The starting design was a 64-residue minibinder that lay against an L,D-transpeptidase from Cyanophyceae, touching it with its helices and a long, acidic loop. All structures and binding outcomes described here were predicted by computer, and none was measured.

Target sequence, possibly a single domain of the enzyme: MLTNPSIRRSVMLLCFGAAGLLLAAEWHIMRSRPDPVATPIRPTRVSQLATLLRQSPLPNMVREARLVIRLGPKKLEYYEGETLIKQYDIAVGQADWETPVGHFSVLDLRENPLWKHPITGKAIPTGPENPLGSRWIGFAYDDEYHIGIHGTNQEELVGQAVSHGCVRMRDGEIQELYQKLAIGTPITVSPE

Starting design: REFSDEEIDALIALAEDDEEIRNMDFMPYDDDDDDSDEAIRRRARRFFRRHPRRLRRLLRKLRQ

A model of the two together, with the target as the first chain:
Amino acid sequence: MLTNPSIRRSVMLLCFGAAGLLLAAEWHIMRSRPDPVATPIRPTRVSQLATLLRQSPLPNMVREARLVIRLGPKKLEYYEGETLIKQYDIAVGQADWETPVGHFSVLDLRENPLWKHPITGKAIPTGPENPLGSRWIGFAYDDEYHIGIHGTNQEELVGQAVSHGCVRMRDGEIQELYQKLAIGTPITVSPE
Amino acid sequence: REFSDEEIDALIALAEDDEEIRNMDFMPYDDDDDDSDEAIRRRARRFFRRHPRRLRRLLRKLRQ
Repeated sequence: MLTNPSIRRSVMLLCFGAAGLLLAAEWHIMRSRPDPVATPIRPTRVSQLATLLRQSPLPNMVREARLVIRLGPKKLEYYEGETLIKQYDIAVGQADWETPVGHFSVLDLRENPLWKHPITGKAIPTGPENPLGSRWIGFAYDDEYHIGIHGTNQEELVGQAVSHGCVRMRDGEIQELYQKLAIGTPITVSPE
Repeated sequence: REFSDEEIDALIALAEDDEEIRNMDFMPYDDDDDDSDEAIRRRARRFFRRHPRRLRRLLRKLRQ
């Protein structure tokens, strides 16, 4: 049996197939990690949805957090479902560095972010020299730059169009907002 | 135009402490291994292509 060349080739192919499956599974897992929103599409969602519909769909709809950033008024609005819960004053992108308009989602959440110098790459810890303040909420990329909502070491500039595309909040206010967000929370950026 | 390595190094030194650049607020720290002089020069050349007003301001500082 095992001395037959055809059977030996079949056994080797099965071994290579198993190794290939393990490598493909590892590669798939690595690709899935930067995409945590994709996990809600898994097959178990159907049974979870049926359970929620029987019990009450209203709590999920009322509790779904979403943000609306209004660039003209320079306001950030926090909603649960259709209900506006709170609004905050913000700084927005200046001319030639406008905050991107569109529909986004929270991609990244960081407490006490380190700021990286865009040329030297040197890291600056949270403090008076760090422009990001105490929280970072990333939602878009512009080429090599991350765009997000963050705190500030210059709260006097909140309410102005002074950033390089990011949305700035007073530090105490972003700490409050941050606790209500998760990866995948919708963000709409509107010119009005 | 294309700057020599000496010219770009002078600009990098001015840019490192420049307040406008240090207040650019859209790049949180990523763990980036490439701190070589050549990588920094490449980032500087790209940065100044994208920020011509900042380049002109630093060039005026070099002439002082």

The binder's Ile12, Ile21, Ile40, Phe47 and Phe48 gathered around the target's Pro118 and Ile119. In the binder's loop, Met24 hydrogen-bonded to the target's Trp115, Asp25 met His150 and Arg168, and Phe26 rested on Tyr145 and His164. Throughout, residues numbered up to 64 are the binder's, and those with higher numbers are the target's. Each mutant was made from the best design so far, the incumbent, and compared with it.

## Mutant 1: positions 27 and 54

Met27→Ile with Arg54→Ala was predicted to boost binding. In the loop, Met27 had only grazed the target, whereas isoleucine nestled against Leu132 and Trp136 and formed a backbone-to-backbone hydrogen bond with His146. Its branched, nonpolar side chain plausibly suited both that greasy patch and an extended backbone. In helix 4, alanine gave up Arg54's hydrogen bond to His164. Both replacements were carried forward.

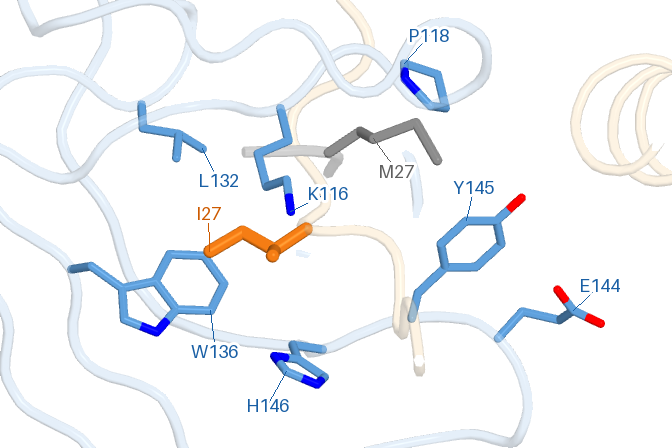
Met27→Ile, with the old side chain in gray, the new one in orange and target residues, including Leu132, Trp136 and His146, in blue. Dashes in these pictures mark polar contacts in a single prediction; the discussion ignores those that don't recur across predictions.

## Mutant 2: positions 25 and 32

Asp25→Val with Asp32→Ser came out far behind in the prediction. Asp25 had hydrogen-bonded to the target's His150 and formed a salt bridge with Arg168. Valine kept neither partner, and the binder shifted, bringing it against Pro118 and Tyr145. Loop position 32 had no lasting contact before or after, so the missing carboxylate at 25 was the likelier cause.

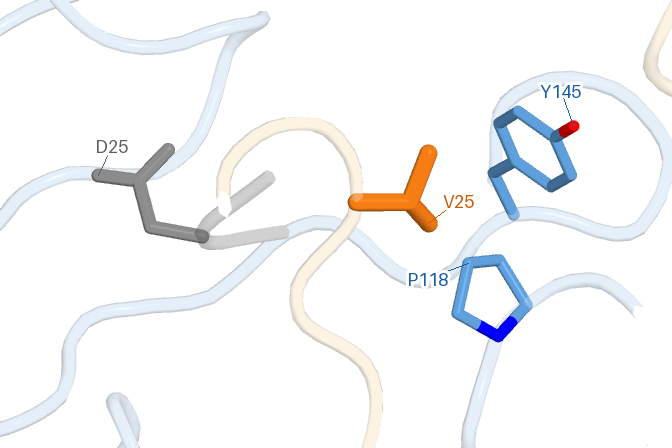
Asp25→Val near the target's Pro118 and Tyr145, with the old binder laid onto the new pose.

## Mutant 3: positions 29 and 32

Tyr29→Met with Asp32→Lys left predicted binding about the same, and the incumbent stayed. Methionine preserved the loop's backbone hydrogen bond with the target's Glu144 and its contact with Tyr145, while also reaching Tyr141 and His146. An aromatic ring therefore seemed dispensable at 29. Position 32 still found no steady partner after its charge was reversed.

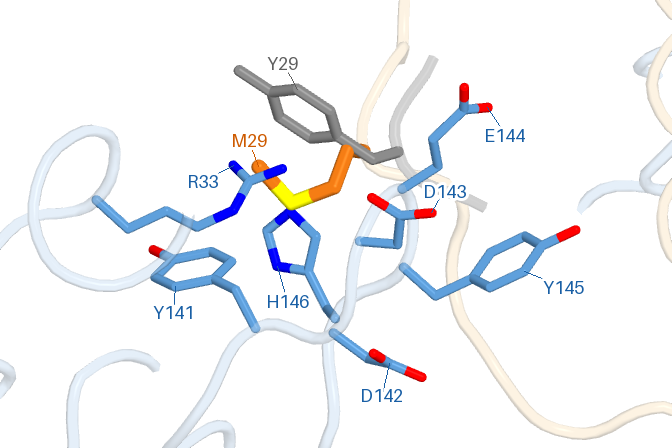
Tyr29→Met beside the target's Tyr141, Glu144, Tyr145 and His146.

## Mutant 4: positions 16 and 27

Glu16→Gln with Ile27→Gln was expected to hurt binding badly. In helix 1, position 16 still leaned on the target's Thr120. Gln27, however, left Leu132 and Trp136 and touched His146 without the backbone hydrogen bond. The binder moved, and Tyr29 lost its backbone bond to Glu144. A polar amide was probably a poor match for the hydrophobic patch.

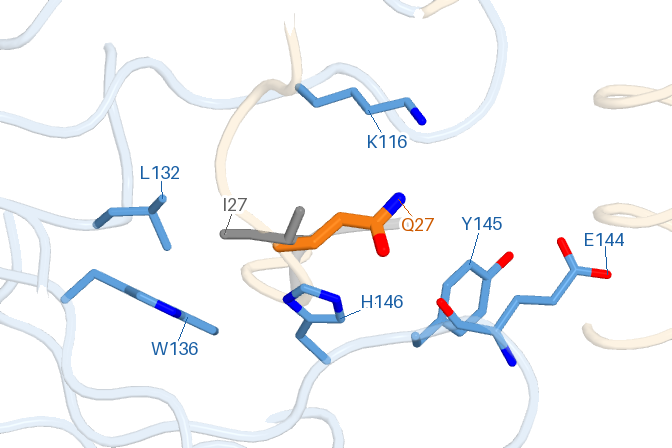
Ile27→Gln with the target's Leu132, Trp136 and His146.

## Mutant 5: positions 25 and 29

The mutant carrying Asp25→Ile and Tyr29→Phe was expected to be a much weaker binder. Isoleucine lay against the target's Pro131, Leu132 and His150, but the hydrogen bonding to His150 and the salt bridge with Arg168 were gone. In the shifted pose, Phe29 traded Glu144 and Tyr145 for His146. Nonpolar contact at 25 apparently could not substitute for charge pairing, though either replacement may have contributed.

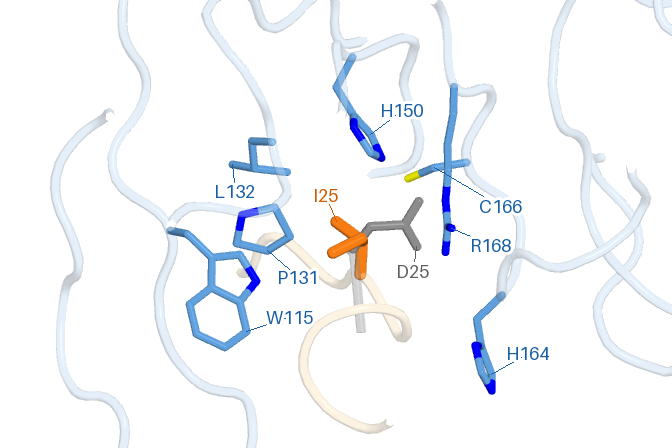
Asp25→Ile among the target's Pro131, Leu132, His150 and Arg168.

## Mutant 6: positions 20 and 27

Glu20→Asp with Ile27→Met was predicted to diminish binding sharply. Glu20, in helix 2, had no regular partner, while Asp20 hydrogen-bonded to the target's Gln94 and His164 in an altered pose. Met27 touched Tyr145 instead of Leu132, Trp136 and His146, and the binder's Ile12 and Ile21 came away from Ile119 and Pro118. The new polar bonds seemingly did not repay the lost packing.

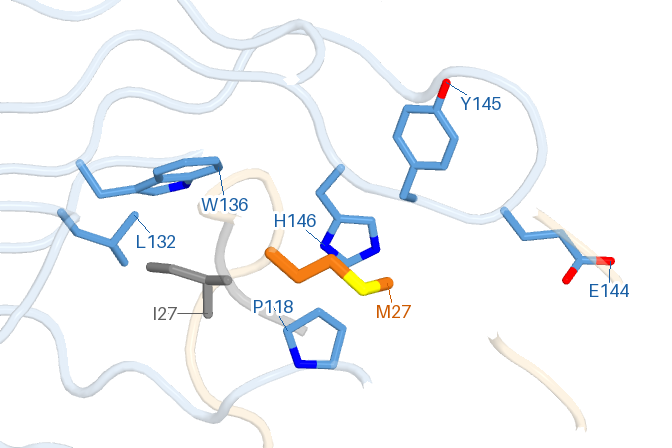
Ile27→Met with the target's Leu132, Trp136 and Tyr145.

## Mutant 7: positions 12 and 27

Ile12→Val with Ile27→Met came out roughly level in the prediction and was not adopted. In helix 1, the smaller valine still reached the target's Ile119, although Ile40 lost touch with Ile119 and Thr120. This time Met27 kept Leu132 and the backbone bond with His146, giving up Trp136. Methionine could thus be tolerated, which suggested that Asp20, alone or in combination, lay behind the previous setback.

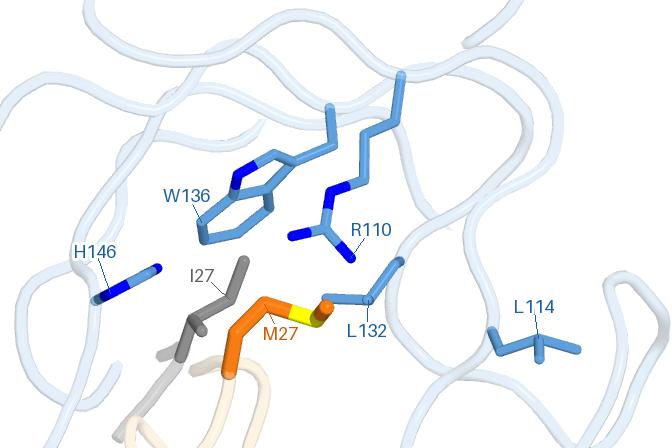
Ile27→Met near the target's Leu132, Trp136 and His146.

## Mutant 8: positions 16 and 25

With Glu16→Ser and Asp25→Tyr, the design fell far behind in the prediction. Serine hardly reached the target's Thr120, where glutamate had rested. Tyrosine merely brushed Pro131 and lost the links to His150 and Arg168, probably being too bulky as well as uncharged. As the binder shifted, Ile21 parted from Pro118 and Met24 lost its hydrogen bond to Trp115.

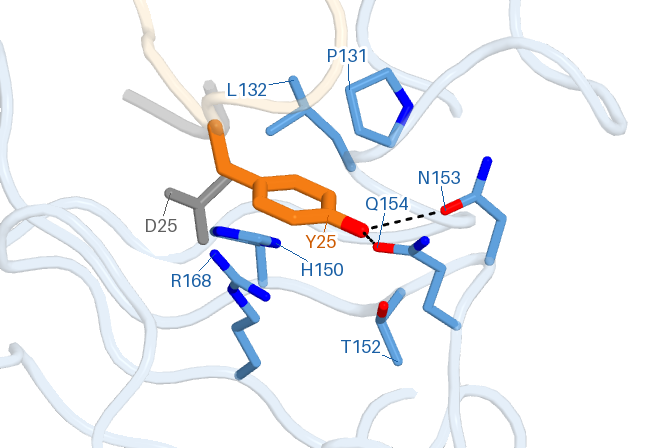
Asp25→Tyr with the target's Pro131, His150 and Arg168.

## Mutant 9: positions 25 and 28

Asp25→Ile with Pro28→Trp was expected to hurt binding severely. Ile25 abandoned the target's His150 and Arg168 for Leu132 and Trp136. Pro28 had sat against Pro118 and Tyr145, whereas tryptophan met Lys116. The pose changed, and the loop's backbone bonds to Glu144 and His146 disappeared. Losing proline's rigidity may have compounded the loss of the aspartate.

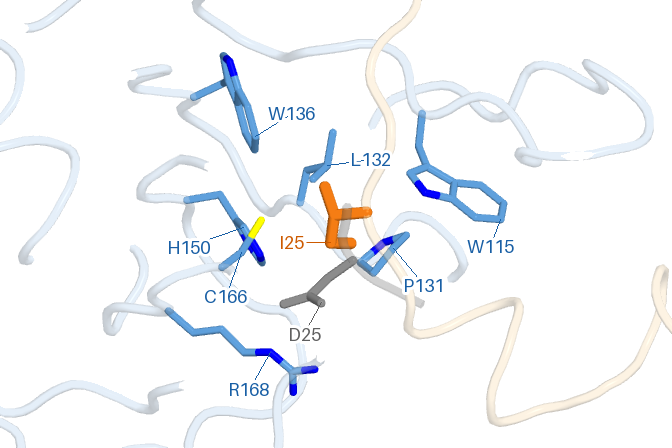
Asp25→Ile beside the target's Leu132, Trp136, His150 and Arg168.

## Mutant 10: positions 40 and 44

Ile40→Phe with Ala44→Val was predicted to diminish binding greatly. In the incumbent's helix 3, Ile40 had rested on the target's Ile119 and Thr120, with Ala44 just skimming Ile119. The mutant could not be placed reliably, so its contacts offered no explanation. One possibility was that the larger side chains crowded this face of the helix.

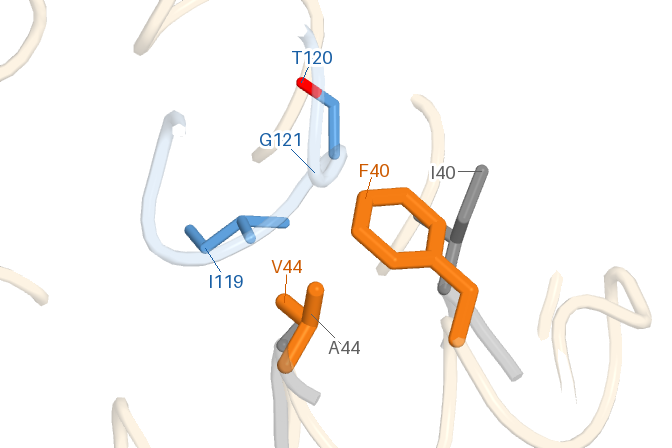
Ile40→Phe and Ala44→Val near the target's Ile119 and Thr120, with the mutant laid onto the incumbent's pose.

## Mutant 11: positions 40 and 44

Ile40→Gln with Ala44→Ile came out behind in the prediction. Glutamine made only glancing contact with the target's Ile119 and Thr120, and the extra bulk at 44 brought no firmer hold. The binder shifted, separating Ile27 from Trp136 and Tyr29 from Glu144. Changes in the helix thus appeared able to unsettle the loop, and gains such as a salt bridge from Glu16 to Lys122 did not compensate.

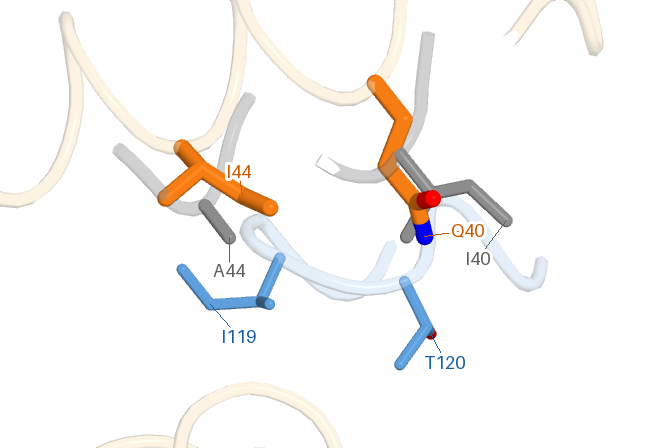
Ile40→Gln and Ala44→Ile beside the target's Ile119 and Thr120.

## Mutant 12: positions 26 and 29

Phe26→Asn with Tyr29→Ile was expected to help binding. Asparagine stayed against the target's Tyr145 and His164 and added a hydrogen bond to the His164 backbone, which a phenyl ring cannot offer. Ile29 kept the backbone bond with Glu144 and picked up Tyr141. Either gain might have outweighed the contacts that Asp25 and Ile27 shed, including those with Pro131 and Leu132. This mutant became the incumbent.

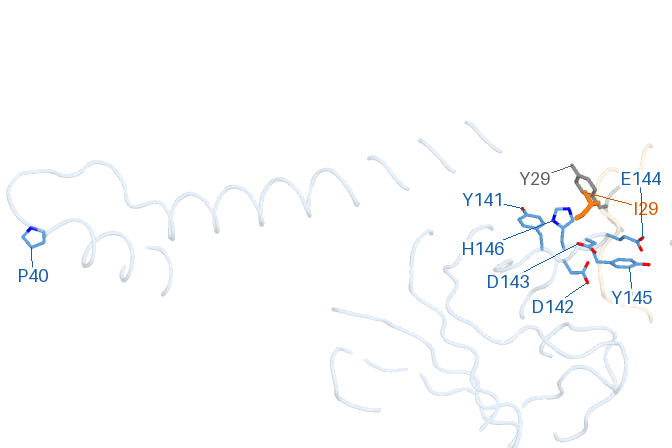
Tyr29→Ile with the target's Tyr141, Glu144 and Tyr145.

## Mutant 13: positions 26 and 27

Asn26→His with Ile27→His was expected to give a weaker binder. His26 kept the asparagine's contacts and added the target's Trp97, while His27 retained Trp136 and the backbone bond with His146. Elsewhere, salt bridges formed and the binder's His51 lost a hydrogen bond to Tyr145. These contacts did not readily explain the decline, a reminder that a busier interface need not be a better one.

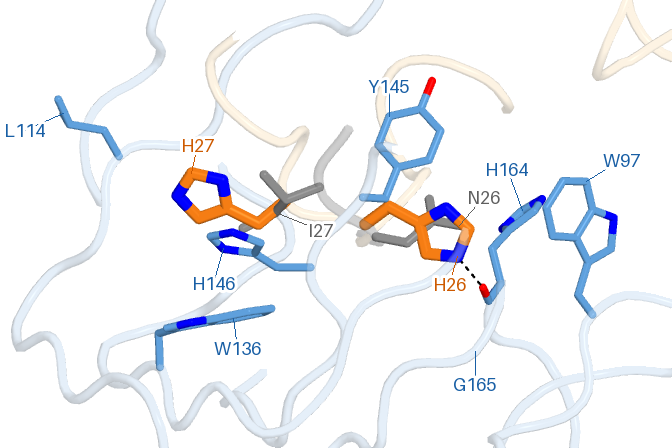
Asn26→His and Ile27→His among the target's Trp97, Trp136, Tyr145 and His164.

## Mutant 14: positions 12 and 16

Ile12→His with Glu16→Asp, both in helix 1, was predicted to diminish binding. Histidine still touched the target's Ile119, but the shorter aspartate scarcely reached Thr120, and Ile40 drew away from both. Because mutant 7 had tolerated the same loss at Ile40, the likelier causes were a polar ring against a nonpolar partner or the reduced reach at 16.

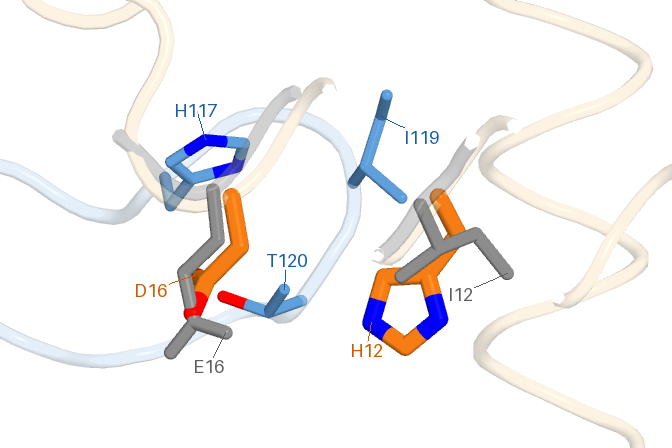
Ile12→His and Glu16→Asp near the target's His117, Ile119 and Thr120.

## Mutant 15: positions 23 and 24

Asn23→Gln with Met24→Asn came out ahead in the prediction. At the end of helix 2, Asn23 had made only faint contact. Glutamine, one carbon longer, hydrogen-bonded to the target's Asn153 and lay against Gln154. In the loop, Asn24 kept the backbone hydrogen bond to Trp115 and touched Pro118 in place of His164. Ile27 also regained Leu132, and Ala44 settled onto Ile119. The longer amide plausibly suited its polar neighbours, although neither replacement was tested alone. Both were carried forward.

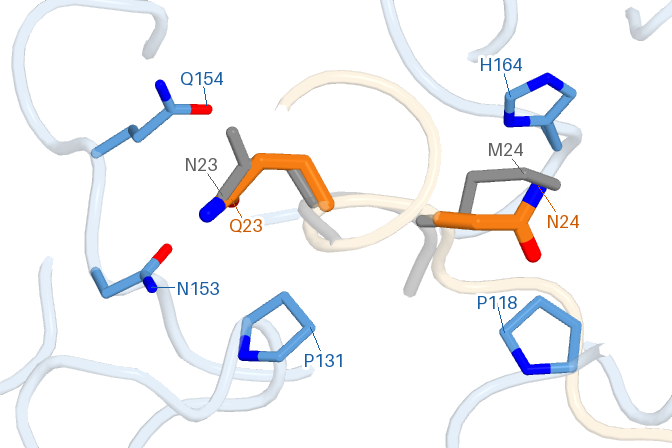
Asn23→Gln and Met24→Asn with the target's Pro118, Asn153, Gln154 and His164, the old binder laid onto the new pose.

## Mutant 16: positions 26 and 43

Asn26→Tyr with Arg43→Ser was expected to hurt binding greatly. In this incumbent, Asn26 had touched the target's Trp97, Tyr145 and His164, of which tyrosine kept only Tyr145. In helix 3, serine still met Ile119 but lost arginine's hydrogen bonds to the backbone of Ile119 and Thr120, presumably for lack of reach. Either loss could have driven the result.

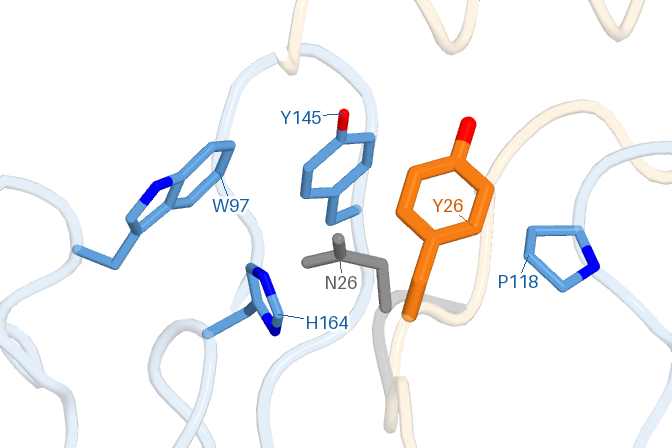
Asn26→Tyr beside the target's Trp97, Tyr145 and His164.

## Mutant 17: positions 21 and 44

The mutant with Ile21→Tyr and Ala44→Tyr was expected to be a far weaker binder. Ile21, in helix 2, had rested on the target's Pro118, and Ala44 on Ile119. No trustworthy arrangement emerged for the mutant, leaving its contacts unknown. The large rings may have overfilled the space around those target residues or disturbed the binder's own fold.

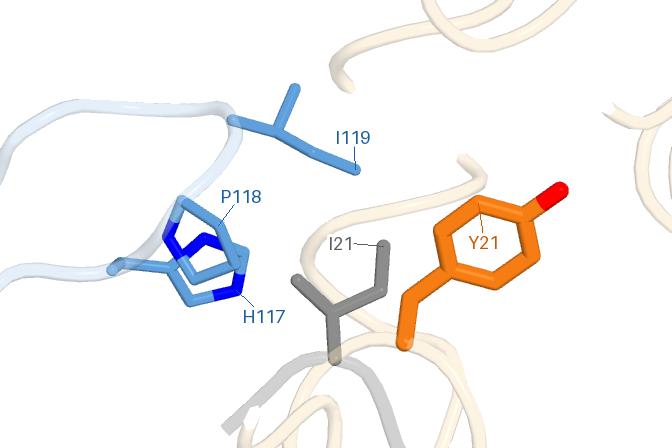
Ile21→Tyr with the target's His117, Pro118 and Ile119.

## The final design

Mutant 15 was the best overall and came out far ahead of the starting design in the prediction, with a confidently modelled interface. It carried Asn23→Gln, Met24→Asn, Phe26→Asn, Met27→Ile, Tyr29→Ile and Arg54→Ala.

Final design: REFSDEEIDALIALAEDDEEIRQNDNIPIDDDDDDSDEAIRRRARRFFRRHPRALRRLLRKLRQ

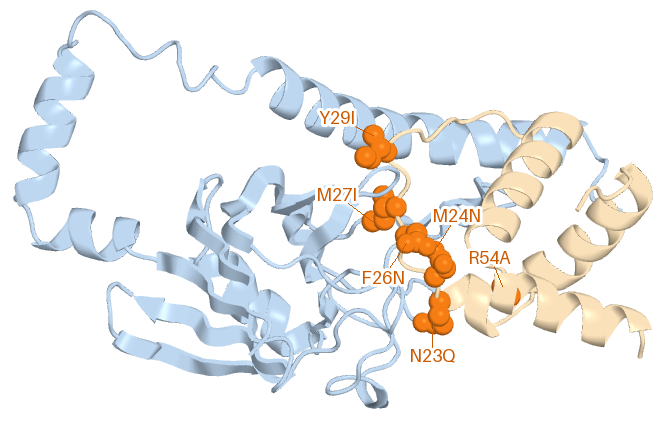
The whole final complex, with the target in pale blue, the binder in pale orange and side chains that differ from the start as orange spheres.

The predictions favored a binder loop anchored by Asp25, whose short, acidic side chain paired with the target's His150 and Arg168. They also favored nonpolar side chains at 27 and 29, with isoleucine retained and methionine tolerated, facing Leu132 and Trp136 from the first position and Tyr141 and Tyr145 from the second. The backbone at these positions bonded to His146 and Glu144. Amides suited 23, 24 and 26, though each arrived as part of a pair.

On the helices, the predictions favored a close, nonpolar fit around the target's Pro118 and Ile119: aliphatic residues at 12, 21 and 40 and a small alanine at 44, alongside the unvaried Phe47 and Phe48, with Arg43 reaching the target's backbone. The changes to avoid, all inferred from paired replacements, were a hydrophobic or aromatic residue at 25, a polar one at 27, added bulk at 21 or 44, and anything that pulled the loop out of its backbone pairing with the target.